# An antibody Fv against a deazaflavin-dependent oxidoreductase

The antibody covers a surface of helices and loops on a deazaflavin-dependent oxidoreductase (nitroreductase family) from Actinomycetes. Aromatic and small nonpolar residues lie there among charged side chains.

Target sequence: MDERIVRNQAVIEEFRANGGVVGGAYEGRDLLLLHHQGARTGASHISPLCYLPAGEALVVVAANGGRPNHPGWYHNLVARPEVEVEVGADRRSATARIAQGTERDALVQRFHQETPFFTRFADAAGREIPVVVIEPR

Starting antibody: VH: EVQLQQFGAELVKPGASVKISCKASGYDIIDYPMDWVKQSHGKSLEWIGDIFLFYDATVYNQKFKGKATLTVDKSSSTAYMELRSLTSEDTAIYYCARGNLFSLDHWGQGTSVTVSS VL: DIVMTQSPSSLSVSAGEKVTMSCKSSQSLLSEYKKISFLAWYQQKPGQPPKLLISGASTRASGVPDRFTGSGSGTDFTLTISSVQAEDLAVYYCQNISRVPLTFGAGTKLELK

Co-folded model of the target and the binder:
Amino acid sequence: MDERIVRNQAVIEEFRANGGVVGGAYEGRDLLLLHHQGARTGASHISPLCYLPAGEALVVVAANGGRPNHPGWYHNLVARPEVEVEVGADRRSATARIAQGTERDALVQRFHQETPFFTRFADAAGREIPVVVIEPR
Amino acid sequence: EVQLQQFGAELVKPGASVKISCKASGYDIIDYPMDWVKQSHGKSLEWIGDIFLFYDATVYNQKFKGKATLTVDKSSSTAYMELRSLTSEDTAIYYCARGNLFSLDHWGQGTSVTVSS
Amino acid sequence: DIVMTQSPSSLSVSAGEKVTMSCKSSQSLLSEYKKISFLAWYQQKPGQPPKLLISGASTRASGVPDRFTGSGSGTDFTLTISSVQAEDLAVYYCQNISRVPLTFGAGTKLELK
């Protein structure tokens, strides 16, 4: 089994057991569980992601830990933007959209200010990092 | 108890490379970044970079790109920093430190690197 | 790069005196959402590695005596030692945790008369 898949399963279990709180690498960060479907396969996936709130929306970045390729969940959201998220103990229907232009620029600046690890990942990736706004439905 | 163990002193010649180690215990090395910090004699501290195995991410201070290479062997819970093309300006004490969102909360004892002909 | 400026460069005081030292950053370290500043303070005694004293500008690390107080926000930060003890002889460093490179100040050296 892929080490990353095993790690995500452990994070999901801890998230649900502790009302959305996960320690270790996620300690002190706001975390959501994104429910998304494979763009080609339709298979269901759950990805733990760090987020920032923006009004009623939740903002995530497709930094992929600074890797050069966009993460799979990003491609899935482009193909199938109707998703569900878990935040705390709440599960919500939502629609994902890709932030662009001045909205993206403002959100990127906010991520630099609020999440020191974002600067690290953005610098390492060598690509423009997509910013995804998850809006309640 | 979190501990970071560094060993020894290294005496090396100009132009050579050195690889120094930092063994972590009391936590899973994958779950926290490992930061490296240089302290030249009588000087302040310089952040070199960090490696965060959970994210498979390595970030360098631009000043040290090409000089330092950071790796982690998770099976031995050991972080490494390799310094290449050594000059007298690389003579310093090098610390490993465990990072988190707010600080470098645990530090190794340091490895002294002396570059002399 | 965020420049961290510490003052004074050294202090010489008698045991029992109150000491304050300054750290200023060239950019704000404040998290507007979390209401904390990404600043850490370290103590380095002669011959030892740095030791964490304060995180988040004001949160005392475990085992750090109550006489150490961090204060300030944004760009202006202060470390206060309310009654200096002999074991407090050290250099004190502040560090930007907000943005890479995670720069340190030049330090304030505390000496006892």
């Amino acid at each position: 089994m892929d080490e990353r898949i095993v790690r995500n399963q452990a994070v999901i279990e801890e998230f649900r057991a502790n009302g959305g709180v996960v320690g270790g690498a996620y300690e002190g960060r706001d975390l959501l569980l994104l429910h998304h479907q494979g763009a080609r396969t339709g298979a269901s996936h759950i990805s733990p992601l760090c987020y920032l709130p923006a009004g009623e929306a939740l903002v995530v970045v497709a930094a992929n830990g600074g890797r050069p390729n966009h993460p799979g969940w990003y491609h899935n959201l482009v193909a199938r933007p109707e998703v569900e998220v878990e935040v705390g103990a709440d599960r919500r229907s939502a629609t994902a959209r890709i932030a662009q232009g001045t909205e993206r620029d403002a959100l990127v600046q906010r991520f630099h200010q609020e999440t020191p690890f974002f600067t690290r990942f953005a610098d390492a990736a060598g690509r423009e990092i997509p910013v995804v706004v998850i809006e309640p439905r | 108890e979190v501990q970071l163990q560094q060993f020894g002193a290294e005496l090396v010649k100009p132009g050579a490379s050195v690889k120094i180690s930092c063994k972590a215990s009391g936590y899973d090395i994958i779950d926290y970044p490992m930061d490296w910090v240089k302290q030249s004699h009588g000087k302040s501290l310089e952040w070199i970079g960090d490696i965060f195995l959970f994210y498979d991410a390595t970030v360098y201070n631009q000043k040290f790109k090409g000089k330092a290479t950071l790796t982690v062997d998770k099976s031995s819970s050991t972080a490494y920093m390799e310094l290449r093309s050594l000059t007298s300006e690389d003579t310093a004490i090098y610390y490993c430190a465990r990072g988190n969102l707010f600080s470098l909360d645990h530090w190794g004892q340091g490895t002294s690197v002396t570059v002399s002909s | 790069d965020i420049v961290m400026t510490q003052s004074p460069s050294s202090l010489s005081v008698s045991a029992g005196e109150k000491v304050t030292m300054s750290c200023k950053s060239s950019q704000s370290l404040l998290s507007e959402y979390k209401k904390i500043s990404f600043l850490a303070w370290y103590q380095q005694k002669p011959g030892q590695p740095p030791k964490l004293l304060i995180s988040g500008a004001s949160t005392r690390a475990s085992g750090v005596p109550d006489r150490f107080t961090g204060s300030g926000s944004g760009t202006d930060f202060t470390l206060t030692i309310s009654s200096v003890q002999a074991e407090d002889l050290a250099v004190y460093y502040c560090q930007n945790i907000s943005r890479v490179p995670l720069t340190f100040g030049a330090g304030t050296k505390l000496e006892l008369k």

Numbering runs sequentially along each chain, without an antibody scheme. The heavy chain meets target R7, the loop around A25, and a helical patch bearing F117, R120 and F121. The light chain lies mainly around target E114 and P116.

All structures and binding effects here are computed, and none has been measured. Each mutant is compared with the parent sequence, the best design up to that point.

## The heavy-chain aromatic residues and CDR-L1

The first mutant combines heavy-chain F to E at position 54 with light-chain E to N at position 32. The phenylalanine rests against target R7, A25 and Y26, while the light-chain glutamate has a backbone hydrogen bond with target E114. The pair is predicted to weaken binding. No reliable bound arrangement emerges, so one can only infer that a carboxylate may replace the ring poorly, even beside an arginine.

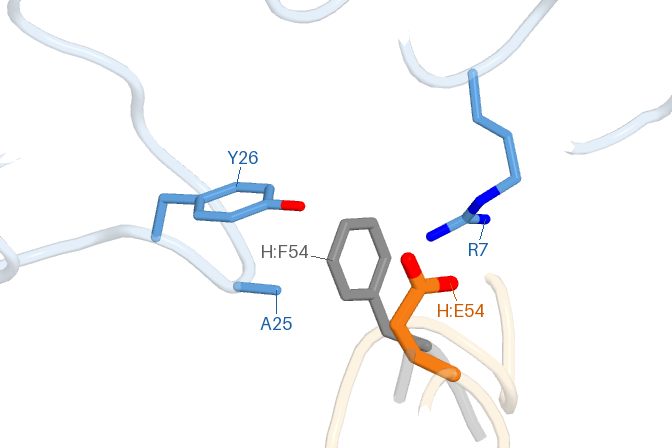
Heavy-chain F to E at position 54, with the old side chain gray, the new one orange, and target R7, A25 and Y26 blue. Here and below, any dashes link polar atoms that lie close in one sampled model; the discussion ignores those that don't recur across predictions.

Next, heavy-chain F to L at position 54 accompanies light-chain Y to W at position 33. The tyrosine touches target P53 and E114 and hydrogen-bonds to D30 and, through backbone, E114. These edits are predicted to destabilize the complex greatly, and the antibody cannot be placed with confidence. Leucine may cover too little surface, or tryptophan may be too bulky.

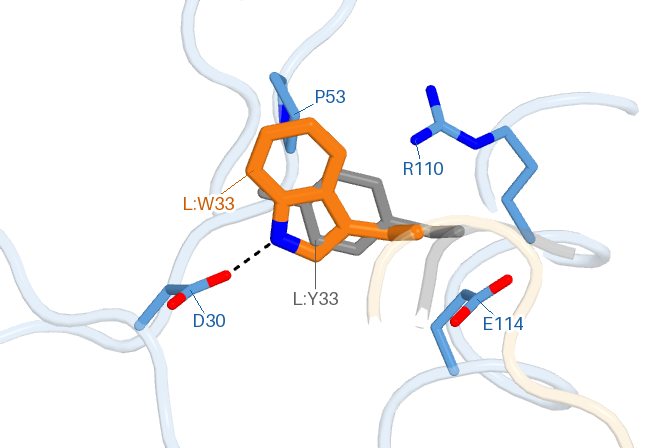
Light-chain Y to W at position 33, beside target D30, P53, R110 and E114.

Another mutant carries heavy-chain D to Q at position 31 and Y to F at position 55. The aspartate forms a salt bridge with target R7; the tyrosine contacts target G65 and F121 and has a backbone hydrogen bond with R67. Together the edits are predicted to strengthen binding, and both enter the parent sequence. The glutamine lies against target G24 and hydrogen-bonds to the A25 backbone through both side chain and backbone. The phenylalanine settles among target A25, Y26, F117 and F121, surroundings that plausibly suit a ring without a hydroxyl. Either edit could supply the gain.

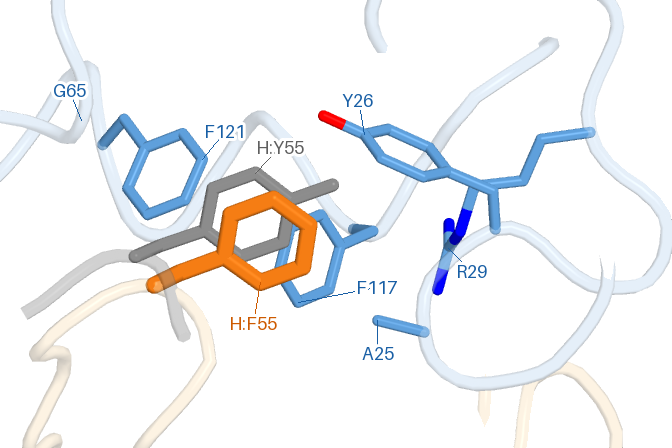
Heavy-chain Y to F at position 55, with target A25, Y26, G65, F117 and F121.

Heavy-chain F to R at position 55 now replaces that ring, alongside heavy-chain Y to F at position 32, where tyrosine hydrogen-bonds to target E27. This mutant is predicted to weaken binding sharply. Position 32 loses steady contact, and the arginine, though touching target Y26 and F121, approaches the positive charge of R29. Both repulsion and the missing hydrogen bond probably contribute.

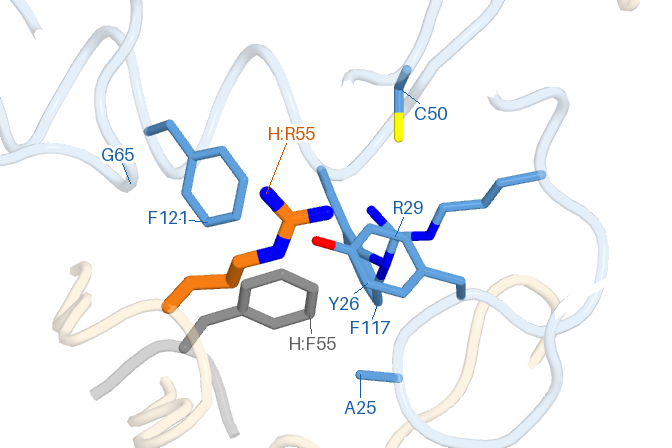
Heavy-chain F to R at position 55, near target Y26, R29, F117 and F121.

## The target's glycine-rich loop and the helix around E114

Heavy-chain L to S at position 101 comes with light-chain L to I at position 30. The former leucine touches target G28, and the latter has a backbone hydrogen bond with target Q113. Predicted binding is essentially unchanged, so the parent sequence stays. Serine hydrogen-bonds to target R29 and the E27 backbone, while isoleucine preserves the Q113 bond. The polar contacts may simply offset the lost packing.

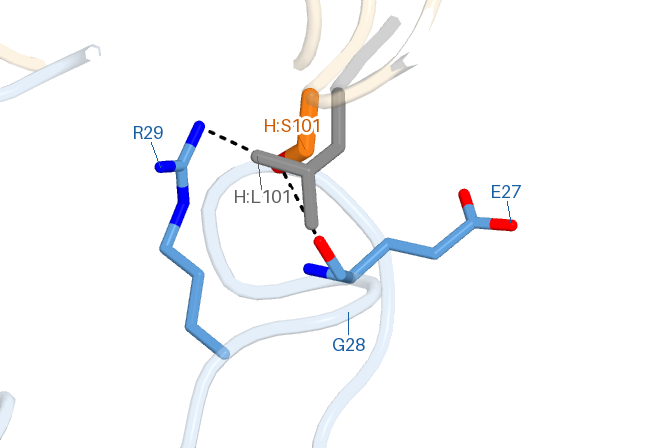
Heavy-chain L to S at position 101, beside target E27, G28 and R29.

The next edits are heavy-chain L to Y at position 53, where leucine grazes target R7, and light-chain S to A at position 31, where serine hydrogen-bonds to target E114. They are predicted to stabilize the complex and are carried forward. Tyrosine only brushes target E3 and R7. Alanine sits against target E114, which gains a backbone hydrogen bond with light-chain K34, so CDR-L1 may seat better, although neither edit is tested alone.

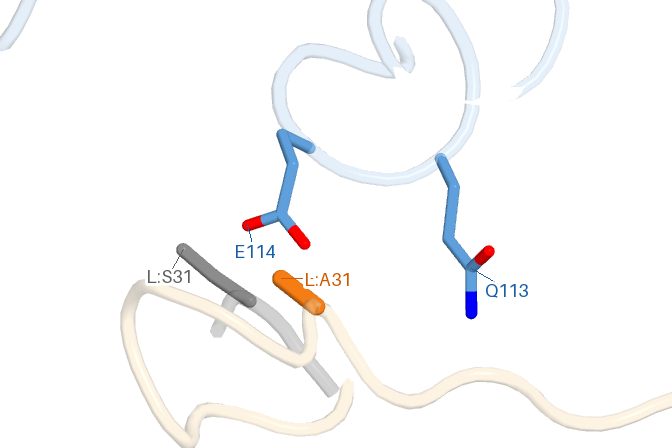
Light-chain S to A at position 31, with target Q113 and E114.

Heavy-chain A to T at position 57 is paired with light-chain S to Y at position 98. The alanine contacts target F121, whereas the serine scarcely reaches target P116 and T119. The combination is predicted to strengthen binding and becomes the parent sequence. Threonine spans target G65 and F121, and tyrosine leans on P116, though heavy-chain F55 loses contact with target F121. The larger side chains probably fill spare room, and aromatic rings generally stack well against proline.

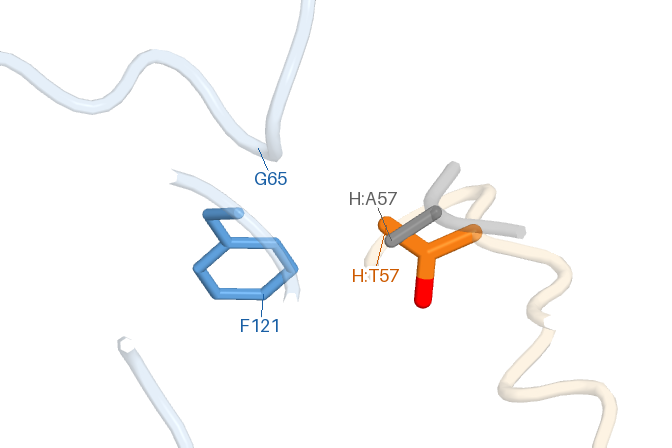
Heavy-chain A to T at position 57, next to target G65 and F121.

Consider heavy-chain I to V at position 30 with light-chain L to Y at position 30. The old residues make only glancing contact, with target R7 and Q113 respectively. This mutant is predicted to destabilize the complex severely. Valine has no persistent contact, and tyrosine still only skims Q113. Elsewhere, heavy-chain L101 leaves target R29 and F117 while heavy-chain F55 gains packing, so the contacts do not readily explain so large a loss.

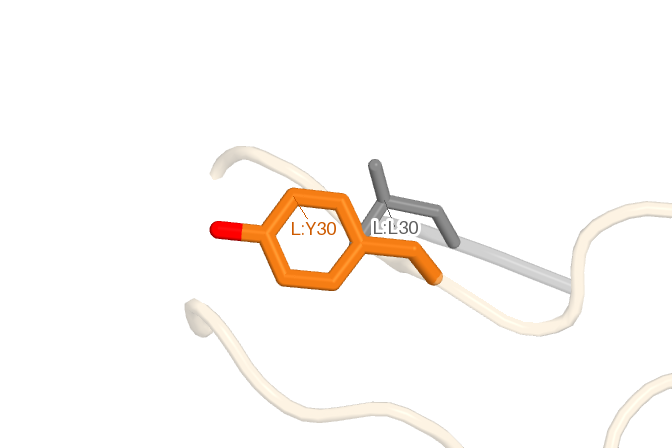
Light-chain L to Y at position 30, with no target residue near enough to draw.

## CDR-H2 and the surroundings of target R120

Heavy-chain F to Q at position 54 and F to I at position 55 alter adjacent rings. Both touch target A25 and Y26, and the first also meets R7. The edits are predicted to weaken binding greatly. They yield no dependable model of the complex, but flat aromatic faces likely cover this loop better than an amide and a branched side chain.

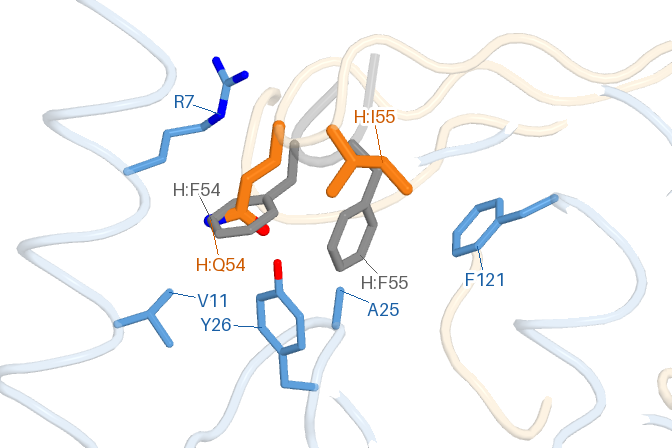
Heavy-chain F to Q at position 54 and F to I at position 55, with target R7, V11, A25, Y26 and F121.

The following mutant joins heavy-chain D to N at position 50 to light-chain V to T at position 100. The aspartate forms a salt bridge with target R120, which the valine lightly touches. This pair is predicted to destabilize the complex substantially. Asparagine hardly reaches R120, while threonine contacts it and hydrogen-bonds to target D123. These additions apparently cannot replace the charge pair.

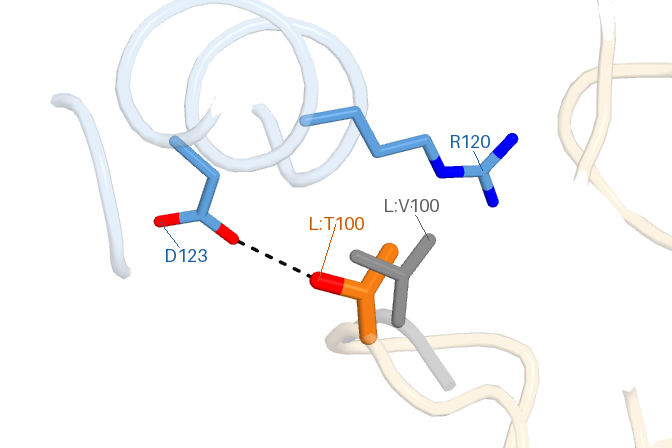
Light-chain V to T at position 100, near target R120 and D123.

Heavy-chain T to D at position 57 is tried with light-chain F to Y at position 38. The threonine lies against target G65 and F121, and the phenylalanine against target P116. Together they are predicted to weaken binding by a wide margin. Aspartate gains a salt bridge with target R120 but loses G65, and tyrosine retains P116. Stripping water from the new carboxylate or hydroxyl may cost more than the bridge returns.

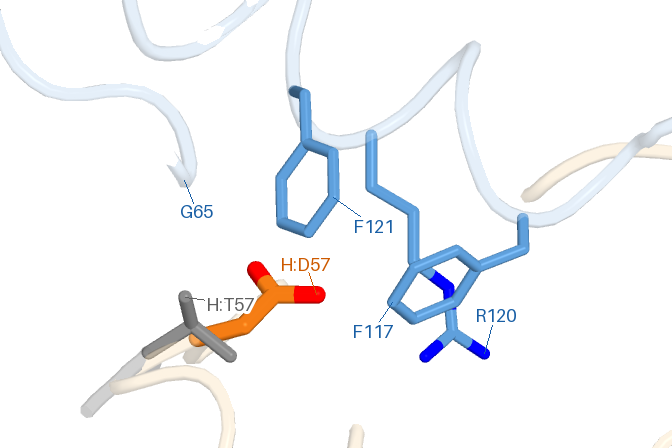
Heavy-chain T to D at position 57, among target G65, F117, R120 and F121.

## CDR-L1, the CDR3 loops and heavy-chain position 54

Light-chain Y to H at position 33 and Y to V at position 98 replace tyrosines that contact target E114 and P116, respectively. The mutant is predicted to destabilize the complex. Both contacts survive and histidine also reaches target P53, but heavy-chain L101 loses target F117 and light-chain E32 stops packing against target Q113. The smaller residues may fill the interface less completely.

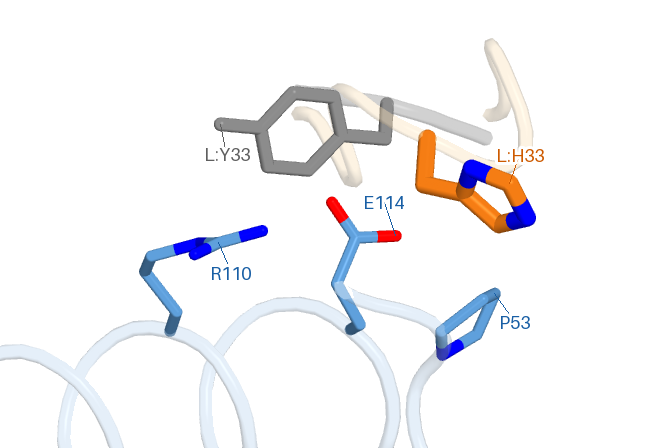
Light-chain Y to H at position 33, with target P53, R110 and E114.

Light-chain V to T at position 100 returns, now with heavy-chain N to G at position 100. The valine grazes target R120, and the asparagine has no lasting target contact. These edits are predicted to strengthen binding, and both are kept. Neither new residue adds a contact, but heavy-chain F55 gains target F117, heavy-chain T57 gains target R120, and light-chain Y98 gains target Q113. Glycine may let the loops resettle. Threonine's acceptance here also suggests that its earlier partner, the edit at heavy-chain position 50, drove that mutant's loss.

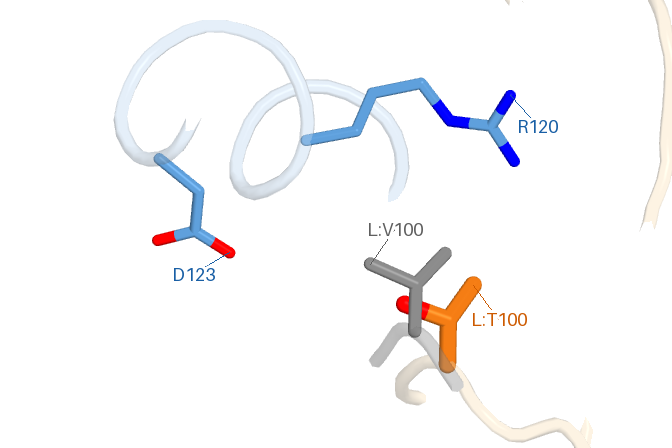
Light-chain V to T at position 100, shown with target R120 and D123.

Heavy-chain F to L at position 54 is then combined with light-chain Y to E at position 33. The phenylalanine still covers target R7, A25 and Y26, and the tyrosine target P53 and E114. The result is predicted to weaken binding drastically, leaving the bound orientation uncertain. Losing either ring could be responsible, and glutamate may also be repelled by target E114.

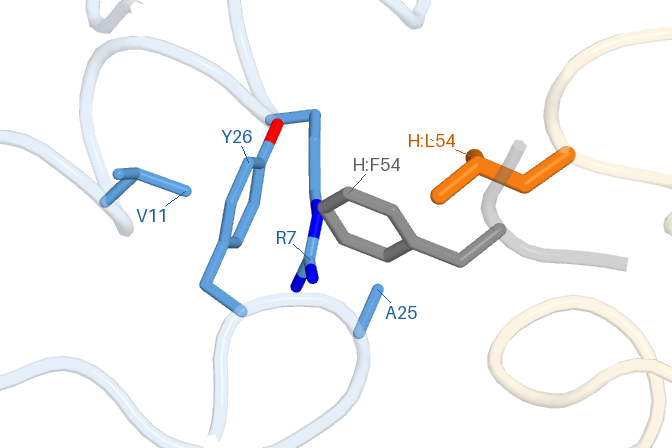
Heavy-chain F to L at position 54, beside target R7, V11, A25 and Y26.

## The whole interface

The best design carries heavy-chain Q31, Y53, F55, T57 and G100, with light-chain A31, Y98 and T100. Collectively these edits are predicted to strengthen binding greatly over the start, and the interface is modelled with confidence.

Final antibody: VH: EVQLQQFGAELVKPGASVKISCKASGYDIIQYPMDWVKQSHGKSLEWIGDIFYFFDTTVYNQKFKGKATLTVDKSSSTAYMELRSLTSEDTAIYYCARGGLFSLDHWGQGTSVTVSS VL: DIVMTQSPSSLSVSAGEKVTMSCKSSQSLLAEYKKISFLAWYQQKPGQPPKLLISGASTRASGVPDRFTGSGSGTDFTLTISSVQAEDLAVYYCQNIYRTPLTFGAGTKLELK

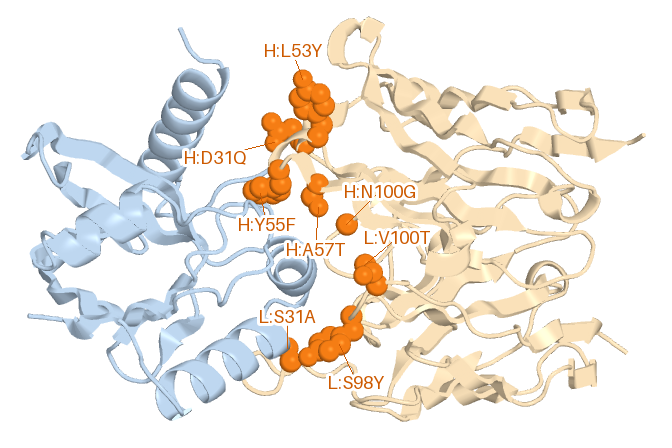
The final complex, with the target pale blue, the binder pale orange, and side chains that differ from the start as orange spheres.

The predictions favor an aromatic center, with heavy-chain F52, F54 and F55 covering target A25, Y26 and F117. Around it they favor heavy-chain glutamine at 31 for the target's A25 backbone, tyrosine at 32 for target E27, an acid at 50 for target R120, and neutral threonine at 57 beside target F121. On the light chain, they favor a small residue at 31 and tyrosine at 33 against target E114, with rings at 38 and 98 against target P116.

Because the edits come in pairs, individual preferences remain inferences. The predictions argue against removing the rings at heavy-chain 54 and 55, placing charge there or at heavy-chain 57, neutralizing heavy-chain D50, or replacing light-chain Y33.